Designing an antibody Fv against a GntR family transcriptional regulator

The target was a GntR family transcriptional regulator from Streptomycetaceae, possibly a single domain of it: MSVRADDPRPPKVQVAAILRDEITSGGIAPGQRLDSVRALALRFGIASQTVTSALKILIEEGVIRSVPNRGYFVQSPTDDPQGSSEYQAIVKRLDEVSEAVRLLTDRVADLEGTVRRDGK

The starting Fv, with each chain numbered sequentially, was: VH: QVQLQQPGAELVKPGASVKLSCKASGYTFTSYHMNWVKQRPGQGLEWIGNISPASGDTHYNEKFKNKATLTVDTSSSTAYMQLSSLTSDDSAVYYCANFPSDSAYWGQGTLVTVSA VL: DIVMTQAAPSVPVTPGESVSISCRSSKSLLYLLGINLLYWFLQRPGQSPQLLIYRASDRGSGVPDRFSGSGSGTAFTLRISRVEAEDVGVYYCLQSAQLPLTFGAGTKLELK

All structures and outcomes described here were computed, and none was measured.

The first design carried H:p.Ser31Met (H: and L: mark the binder's heavy and light chains, and unprefixed residues belong to the target). In CDR-H1, the backbone of H:Ser31 had hydrogen-bonded to Arg43. The mutation left the predicted hold on the target about as it was, so the starting Fv remained the reference, the best design so far. Methionine kept the bond and lay against Met1 and Arg43, but this extra contact apparently added little.

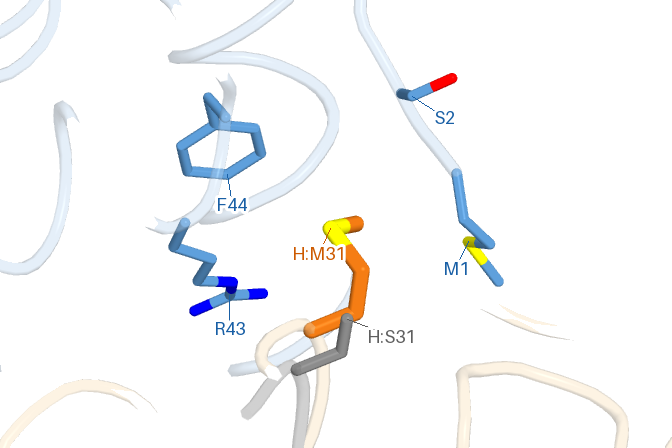
H:p.Ser31Met near Met1 and Arg43, with the old side chain gray, the new one orange and target residues blue. Only one of the repeated predictions is pictured each time, with dashes for its possible hydrogen bonds; the description keeps to bonds found in a majority of the models.

The next mutation, H:p.His33Tyr, replaced a CDR-H1 histidine that hydrogen-bonded to Gln32. The binder ended up binding about as well as before in the model, and histidine stayed. Tyrosine rested against Gln32 and bonded to the backbone of Arg33, probably trading one polar contact for another of similar value.

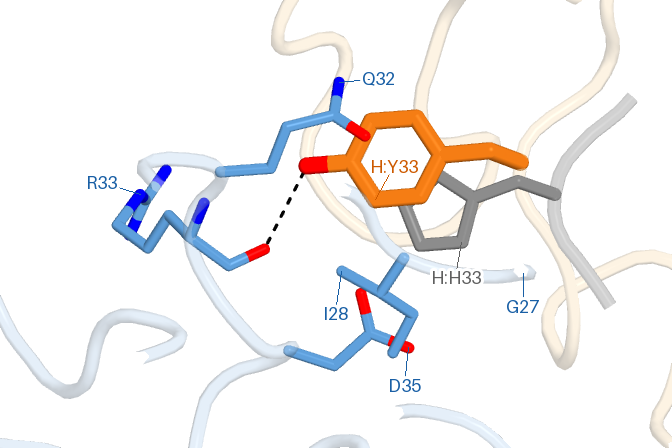
H:p.His33Tyr with target residues Gln32, Arg33 and Asp35.

In CDR-H2, H:p.Asn50Phe removed another hydrogen-bond partner of Gln32. Predicted affinity was severely compromised, and the mutation was dropped. The binder could not be placed reliably, so no new contacts could be read. A large nonpolar ring may have fitted poorly where a small amide had met the glutamine.

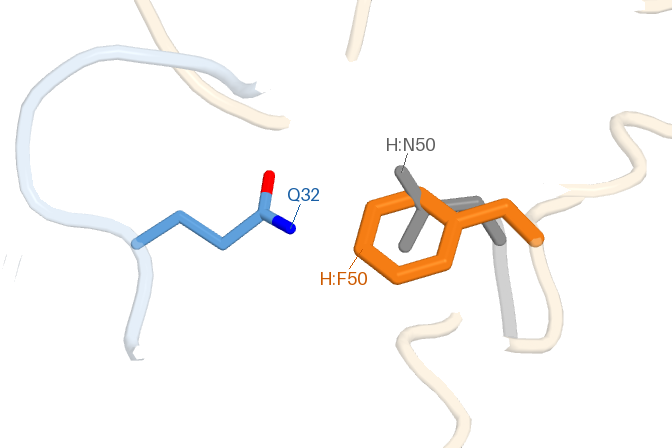
H:p.Asn50Phe beside target Gln32.

L:p.Arg55Glu reversed the charge of a CDR-L2 residue that formed a salt bridge with Asp21 and a hydrogen bond with Ser25. The modelled grip was greatly loosened, and arginine was retained. No dependable binding geometry emerged, but a carboxylate facing Asp21 would be expected to turn attraction into repulsion.

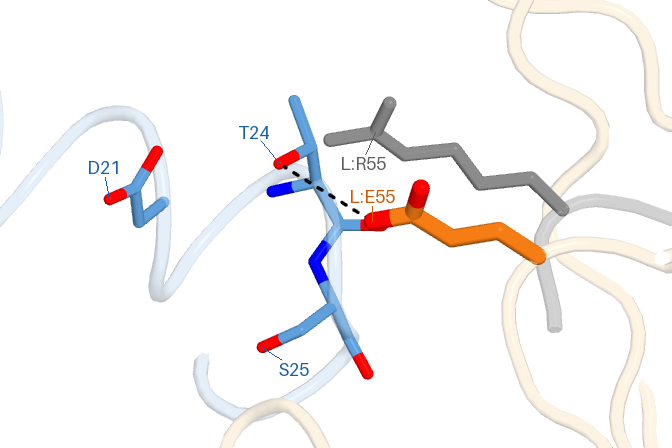
L:p.Arg55Glu with target residues Asp21, Thr24 and Ser25.

L:p.Tyr31Val altered a CDR-L1 tyrosine that lay against Ile23, Pro30 and Pro77 and hydrogen-bonded to the backbone of Gln75. It appeared to impair predicted binding severely and was discarded. The position of the binder again became uncertain. Valine was probably too short to cover this hydrophobic patch, and its side chain could offer no hydrogen bond.

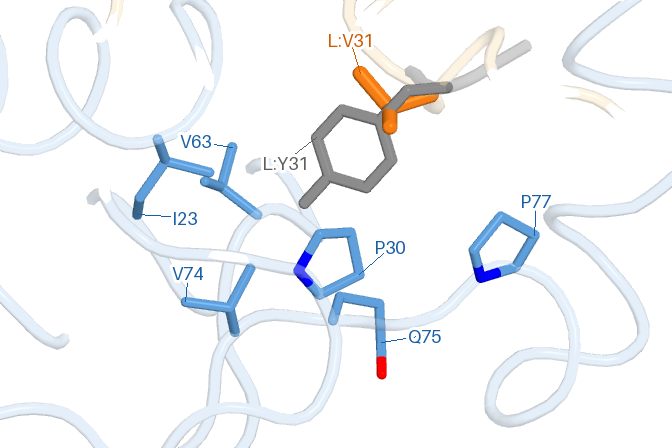
L:p.Tyr31Val superimposed on the earlier design's pose, near Ile23, Pro30, Gln75 and Pro77.

L:p.Leu101Arg changed a CDR-L3 leucine that only grazed Ala29. It left the predicted hold tighter, and this design became the reference. Arginine hydrogen-bonded to the backbone of Gly26 and Gly27, while H:Tyr32 gained contact with Glu22. These glycines lie just past the end of a helix, where exposed carbonyl oxygens would suit a long, positively charged donor.

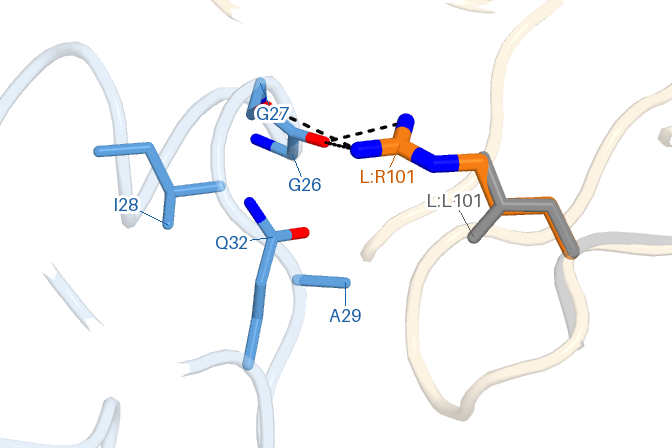
L:p.Leu101Arg near Gly26, Gly27 and Ala29, with the earlier binder superimposed on the new pose.

On this background, L:p.Tyr31Trp enlarged the ring facing Ile23, Pro30, Pro77 and the Gln75 backbone. The binder ended up with about the same computed affinity, and tyrosine stayed. Tryptophan preserved these contacts and also reached Val63 and Val74. L:Leu32 met Gln75, while H:Asn50 lost its bond to Gln32. Together with the valine result, this suggested that the patch needed a large ring but that tyrosine was sufficient.

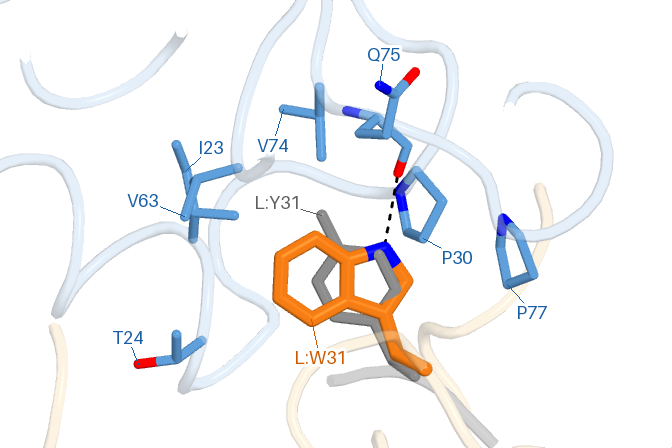
L:p.Tyr31Trp among Ile23, Pro30, Val63, Val74, Gln75 and Pro77.

H:p.Ser31Trp replaced the serine that, in the reference, both touched Arg43 and bonded to it through its backbone. Predicted affinity was heavily compromised, so serine was kept. Tryptophan still touched Arg43, but the bond disappeared, and H:Tyr32 lost its bond to the Met1 backbone and its contact with Glu22. Since flexible methionine had been tolerated, the rigid bulk of the indole may have displaced the loop.

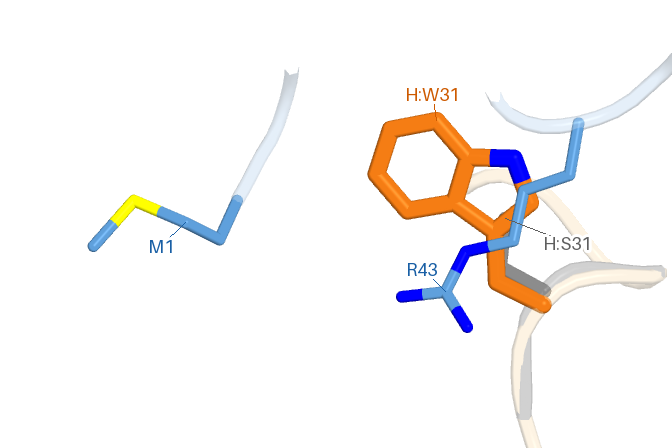
H:p.Ser31Trp with target residues Met1 and Arg43.

L:p.Arg101Lys exchanged the arginine bonded to the Gly26 and Gly27 backbone for another cation. The modelled grip was loosened, and the reference stood. Lysine reached Gly26 but not Gly27, and the bond between H:Asn50 and Gln32 was lost. Charge alone seemed insufficient, probably because the broad guanidinium group could span neighboring carbonyls better than an amino group.

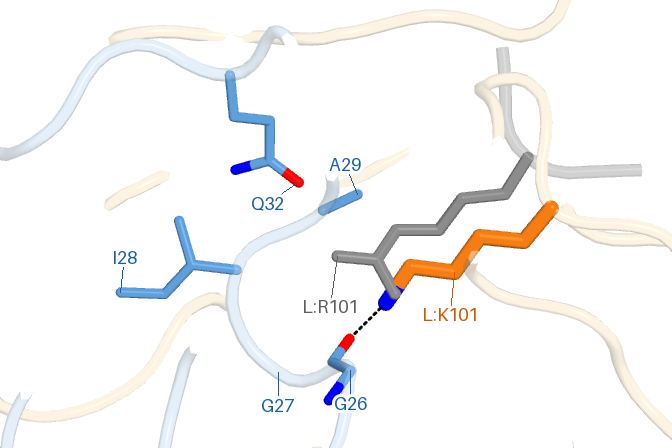
L:p.Arg101Lys near target residues Gly26 and Gly27.

L:p.Arg101Tyr put a neutral aromatic residue in place of the same glycine-binding arginine. It appeared to impair predicted binding greatly and was not adopted. Tyrosine bonded to Gly26 and leaned on Ala29, but missed Gly27. Elsewhere, H:Asn50 lost its bond to Gln32 and L:Tyr39 its close fit against Gly26, while H:Ser31 gained a bond to Arg43 and L:Leu32 a contact with Gln75. Lacking both the charge and the span of arginine may explain the size of the fall.

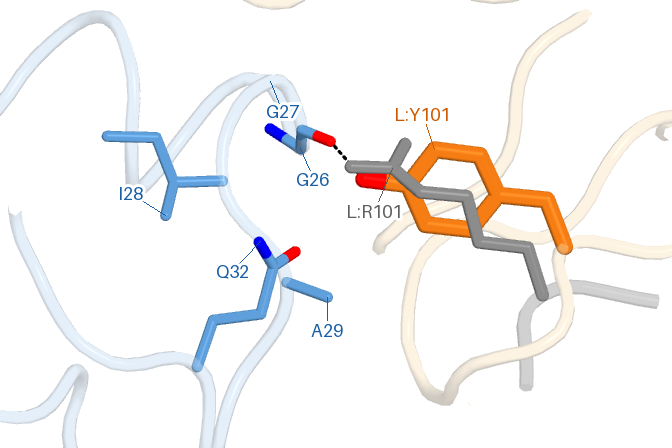
L:p.Arg101Tyr with target residues Gly26, Gly27 and Ala29.

L:p.Tyr39His shortened a CDR-L1 residue that rested on Gly26 and hydrogen-bonded to the backbone of Ser25, Gly26 and Gly27. It left the predicted hold far looser and was set aside. Histidine merely touched Ser25, and L:Ser96 also lost its hydrogen bond and contact with Gly26. The smaller ring evidently could not reach the backbone as the tyrosine hydroxyl had.

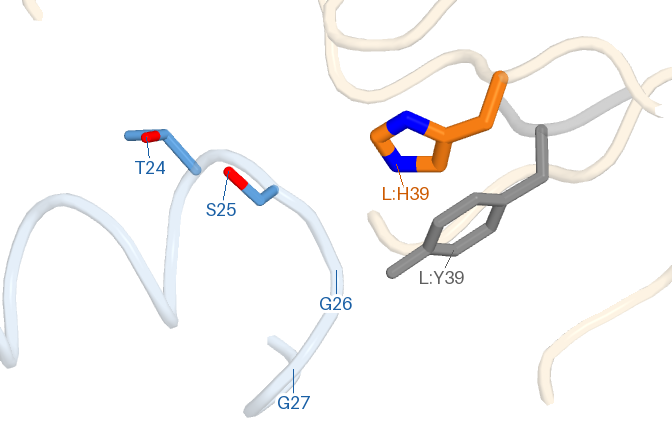
L:p.Tyr39His beside Ser25, Gly26 and Gly27.

In CDR-L3, L:p.Ser96Phe replaced a serine that sat against Gly26 and bonded to its backbone. The binder ended up binding far worse in the model, and serine remained. Phenylalanine touched Gly26 without the bond. L:Tyr39 lost its fit against Gly26, L:Tyr54 its contact with Ser25, and H:Asn50 its bond to Gln32. New bonds from H:Ser31 to Arg43 and H:His59 to Gln32, and contact between L:Leu32 and Gln75, did not compensate. The ring probably crowded the glycine turn.

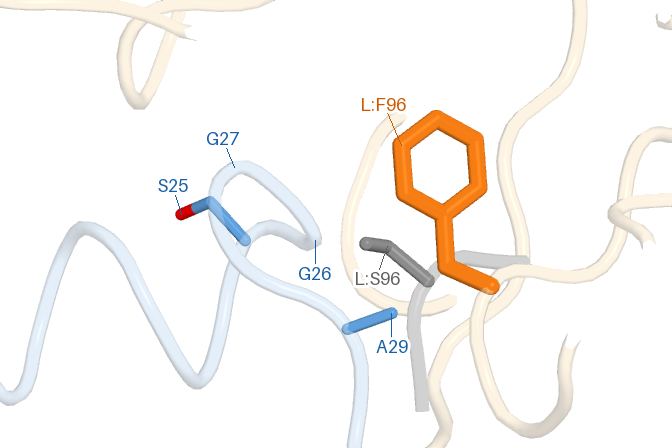
L:p.Ser96Phe near Ser25, Gly26 and Gly27.

L:p.Tyr54Glu changed a framework tyrosine that lay against Ser25. Predicted affinity was strongly compromised, and the mutation was rejected. Glutamate hardly reached Ser25, and close contacts were lost between H:Ser31 and Arg43, H:Tyr32 and Glu22, and L:Tyr39 and Gly26. The ring may have helped seat the target helix, whose acidic Asp21 and Glu22 could also disfavor an added negative charge.

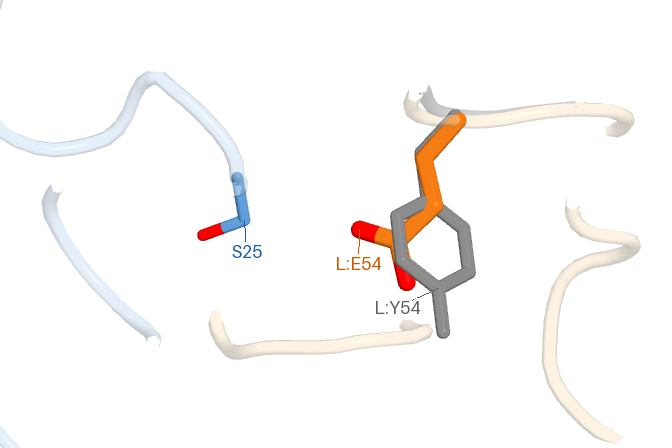
L:p.Tyr54Glu beside Ser25, with the earlier binder superimposed on the new pose.

L:p.Leu99Val shortened a CDR-L3 leucine that touched Ala29 and Gln32. The computed grip was loosened, so leucine was kept. Valine touched Gln32 but no longer Ala29. H:His33 and H:Asn50 lost their bonds to Gln32, although H:His59 gained one, and L:Tyr39 fitted less closely against Gly26. The longer leucine probably helped hold this target loop in position for its polar partners.

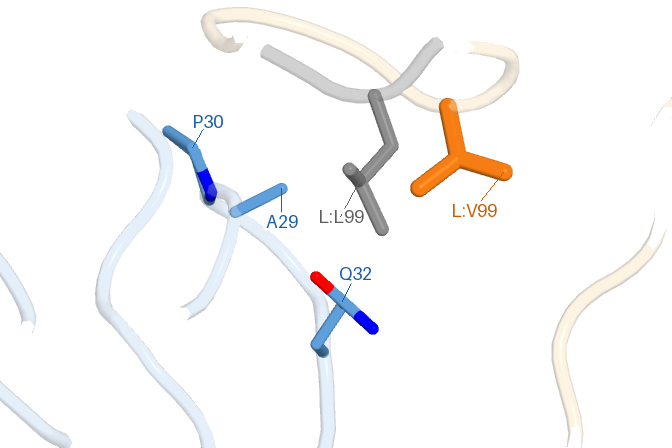
L:p.Leu99Val with target residues Ala29, Pro30 and Gln32.

Nearby in CDR-L3, L:p.Ala97Leu enlarged an alanine that only brushed Pro30. It appeared to improve predicted binding, and this design became the reference. Leucine also made only marginal contact with Pro30, while H:Ala54 came against Asp35 and L:Ser96 sat less closely against Gly26. These contacts did not explain the gain.

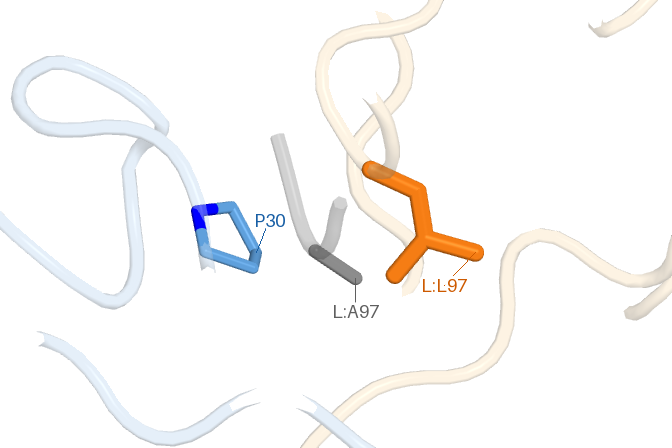
L:p.Ala97Leu beside target Pro30.

L:p.Arg101Tyr was then made alongside L:Leu97, again removing the arginine bonded to Gly26 and Gly27. It left the predicted hold far looser, and arginine was retained. Tyrosine once more bonded to Gly26 and touched Ala29 without engaging Gly27, and here L:Ser96 lost its bond to Gly26. The preference for arginine thus held in both backgrounds.

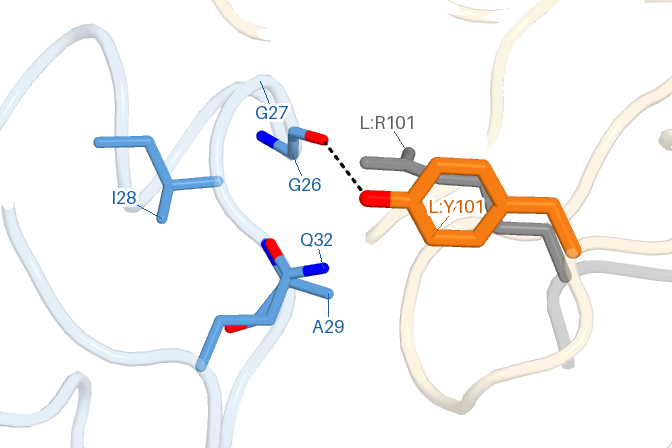
L:p.Arg101Tyr in the L:Leu97 background, near Gly26, Gly27 and Ala29.

The best design overall carried L:p.Ala97Leu + L:p.Leu101Arg. It was predicted to bind far better than the starting Fv, with a moderately confident interface. Its sequence was: VH: QVQLQQPGAELVKPGASVKLSCKASGYTFTSYHMNWVKQRPGQGLEWIGNISPASGDTHYNEKFKNKATLTVDTSSSTAYMQLSSLTSDDSAVYYCANFPSDSAYWGQGTLVTVSA VL: DIVMTQAAPSVPVTPGESVSISCRSSKSLLYLLGINLLYWFLQRPGQSPQLLIYRASDRGSGVPDRFSGSGSGTAFTLRISRVEAEDVGVYYCLQSLQLPRTFGAGTKLELK

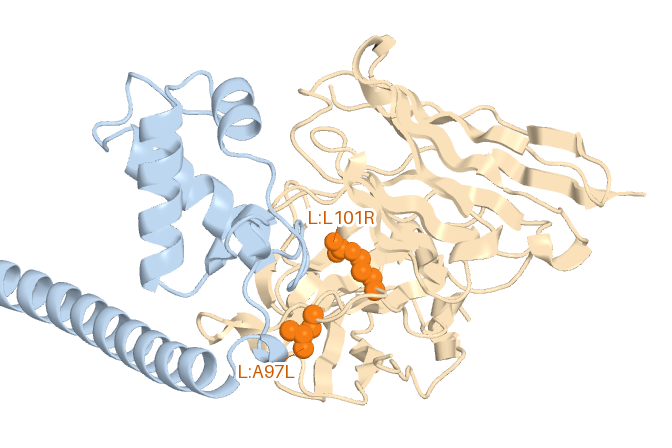
The final complex, with the target pale blue, the binder pale orange and the side chains that differ from the start as orange spheres.

The predictions favored a binder that supplied hydrogen-bond donors to the backbone of Ser25, Gly26 and Gly27, using the long cation L:Arg101, the far-reaching hydroxyl of L:Tyr39 and the small L:Ser96. Around this turn, they favored positive charge at L:Arg55 opposite Asp21, the ring of L:Tyr54 against Ser25, and tyrosine or tryptophan at L:31 over Ile23, Pro30 and Pro77. Leucine was preferred at L:99, against Ala29 and Gln32, and for unclear reasons at L:97. Gln32 was well served by the small polar H:Asn50 and by histidine or tyrosine at H:33. The salt bridge from H:Asp57 to Arg33 and the bond from H:Ser52 to Asp35 persisted but were not tested.

The changes to avoid, according to the predictions, were acidic residues at L:54 and L:55, bulky rings at H:31, H:50 and L:96, shorter side chains at L:31, L:39 and L:99, and lysine or tyrosine in place of L:Arg101.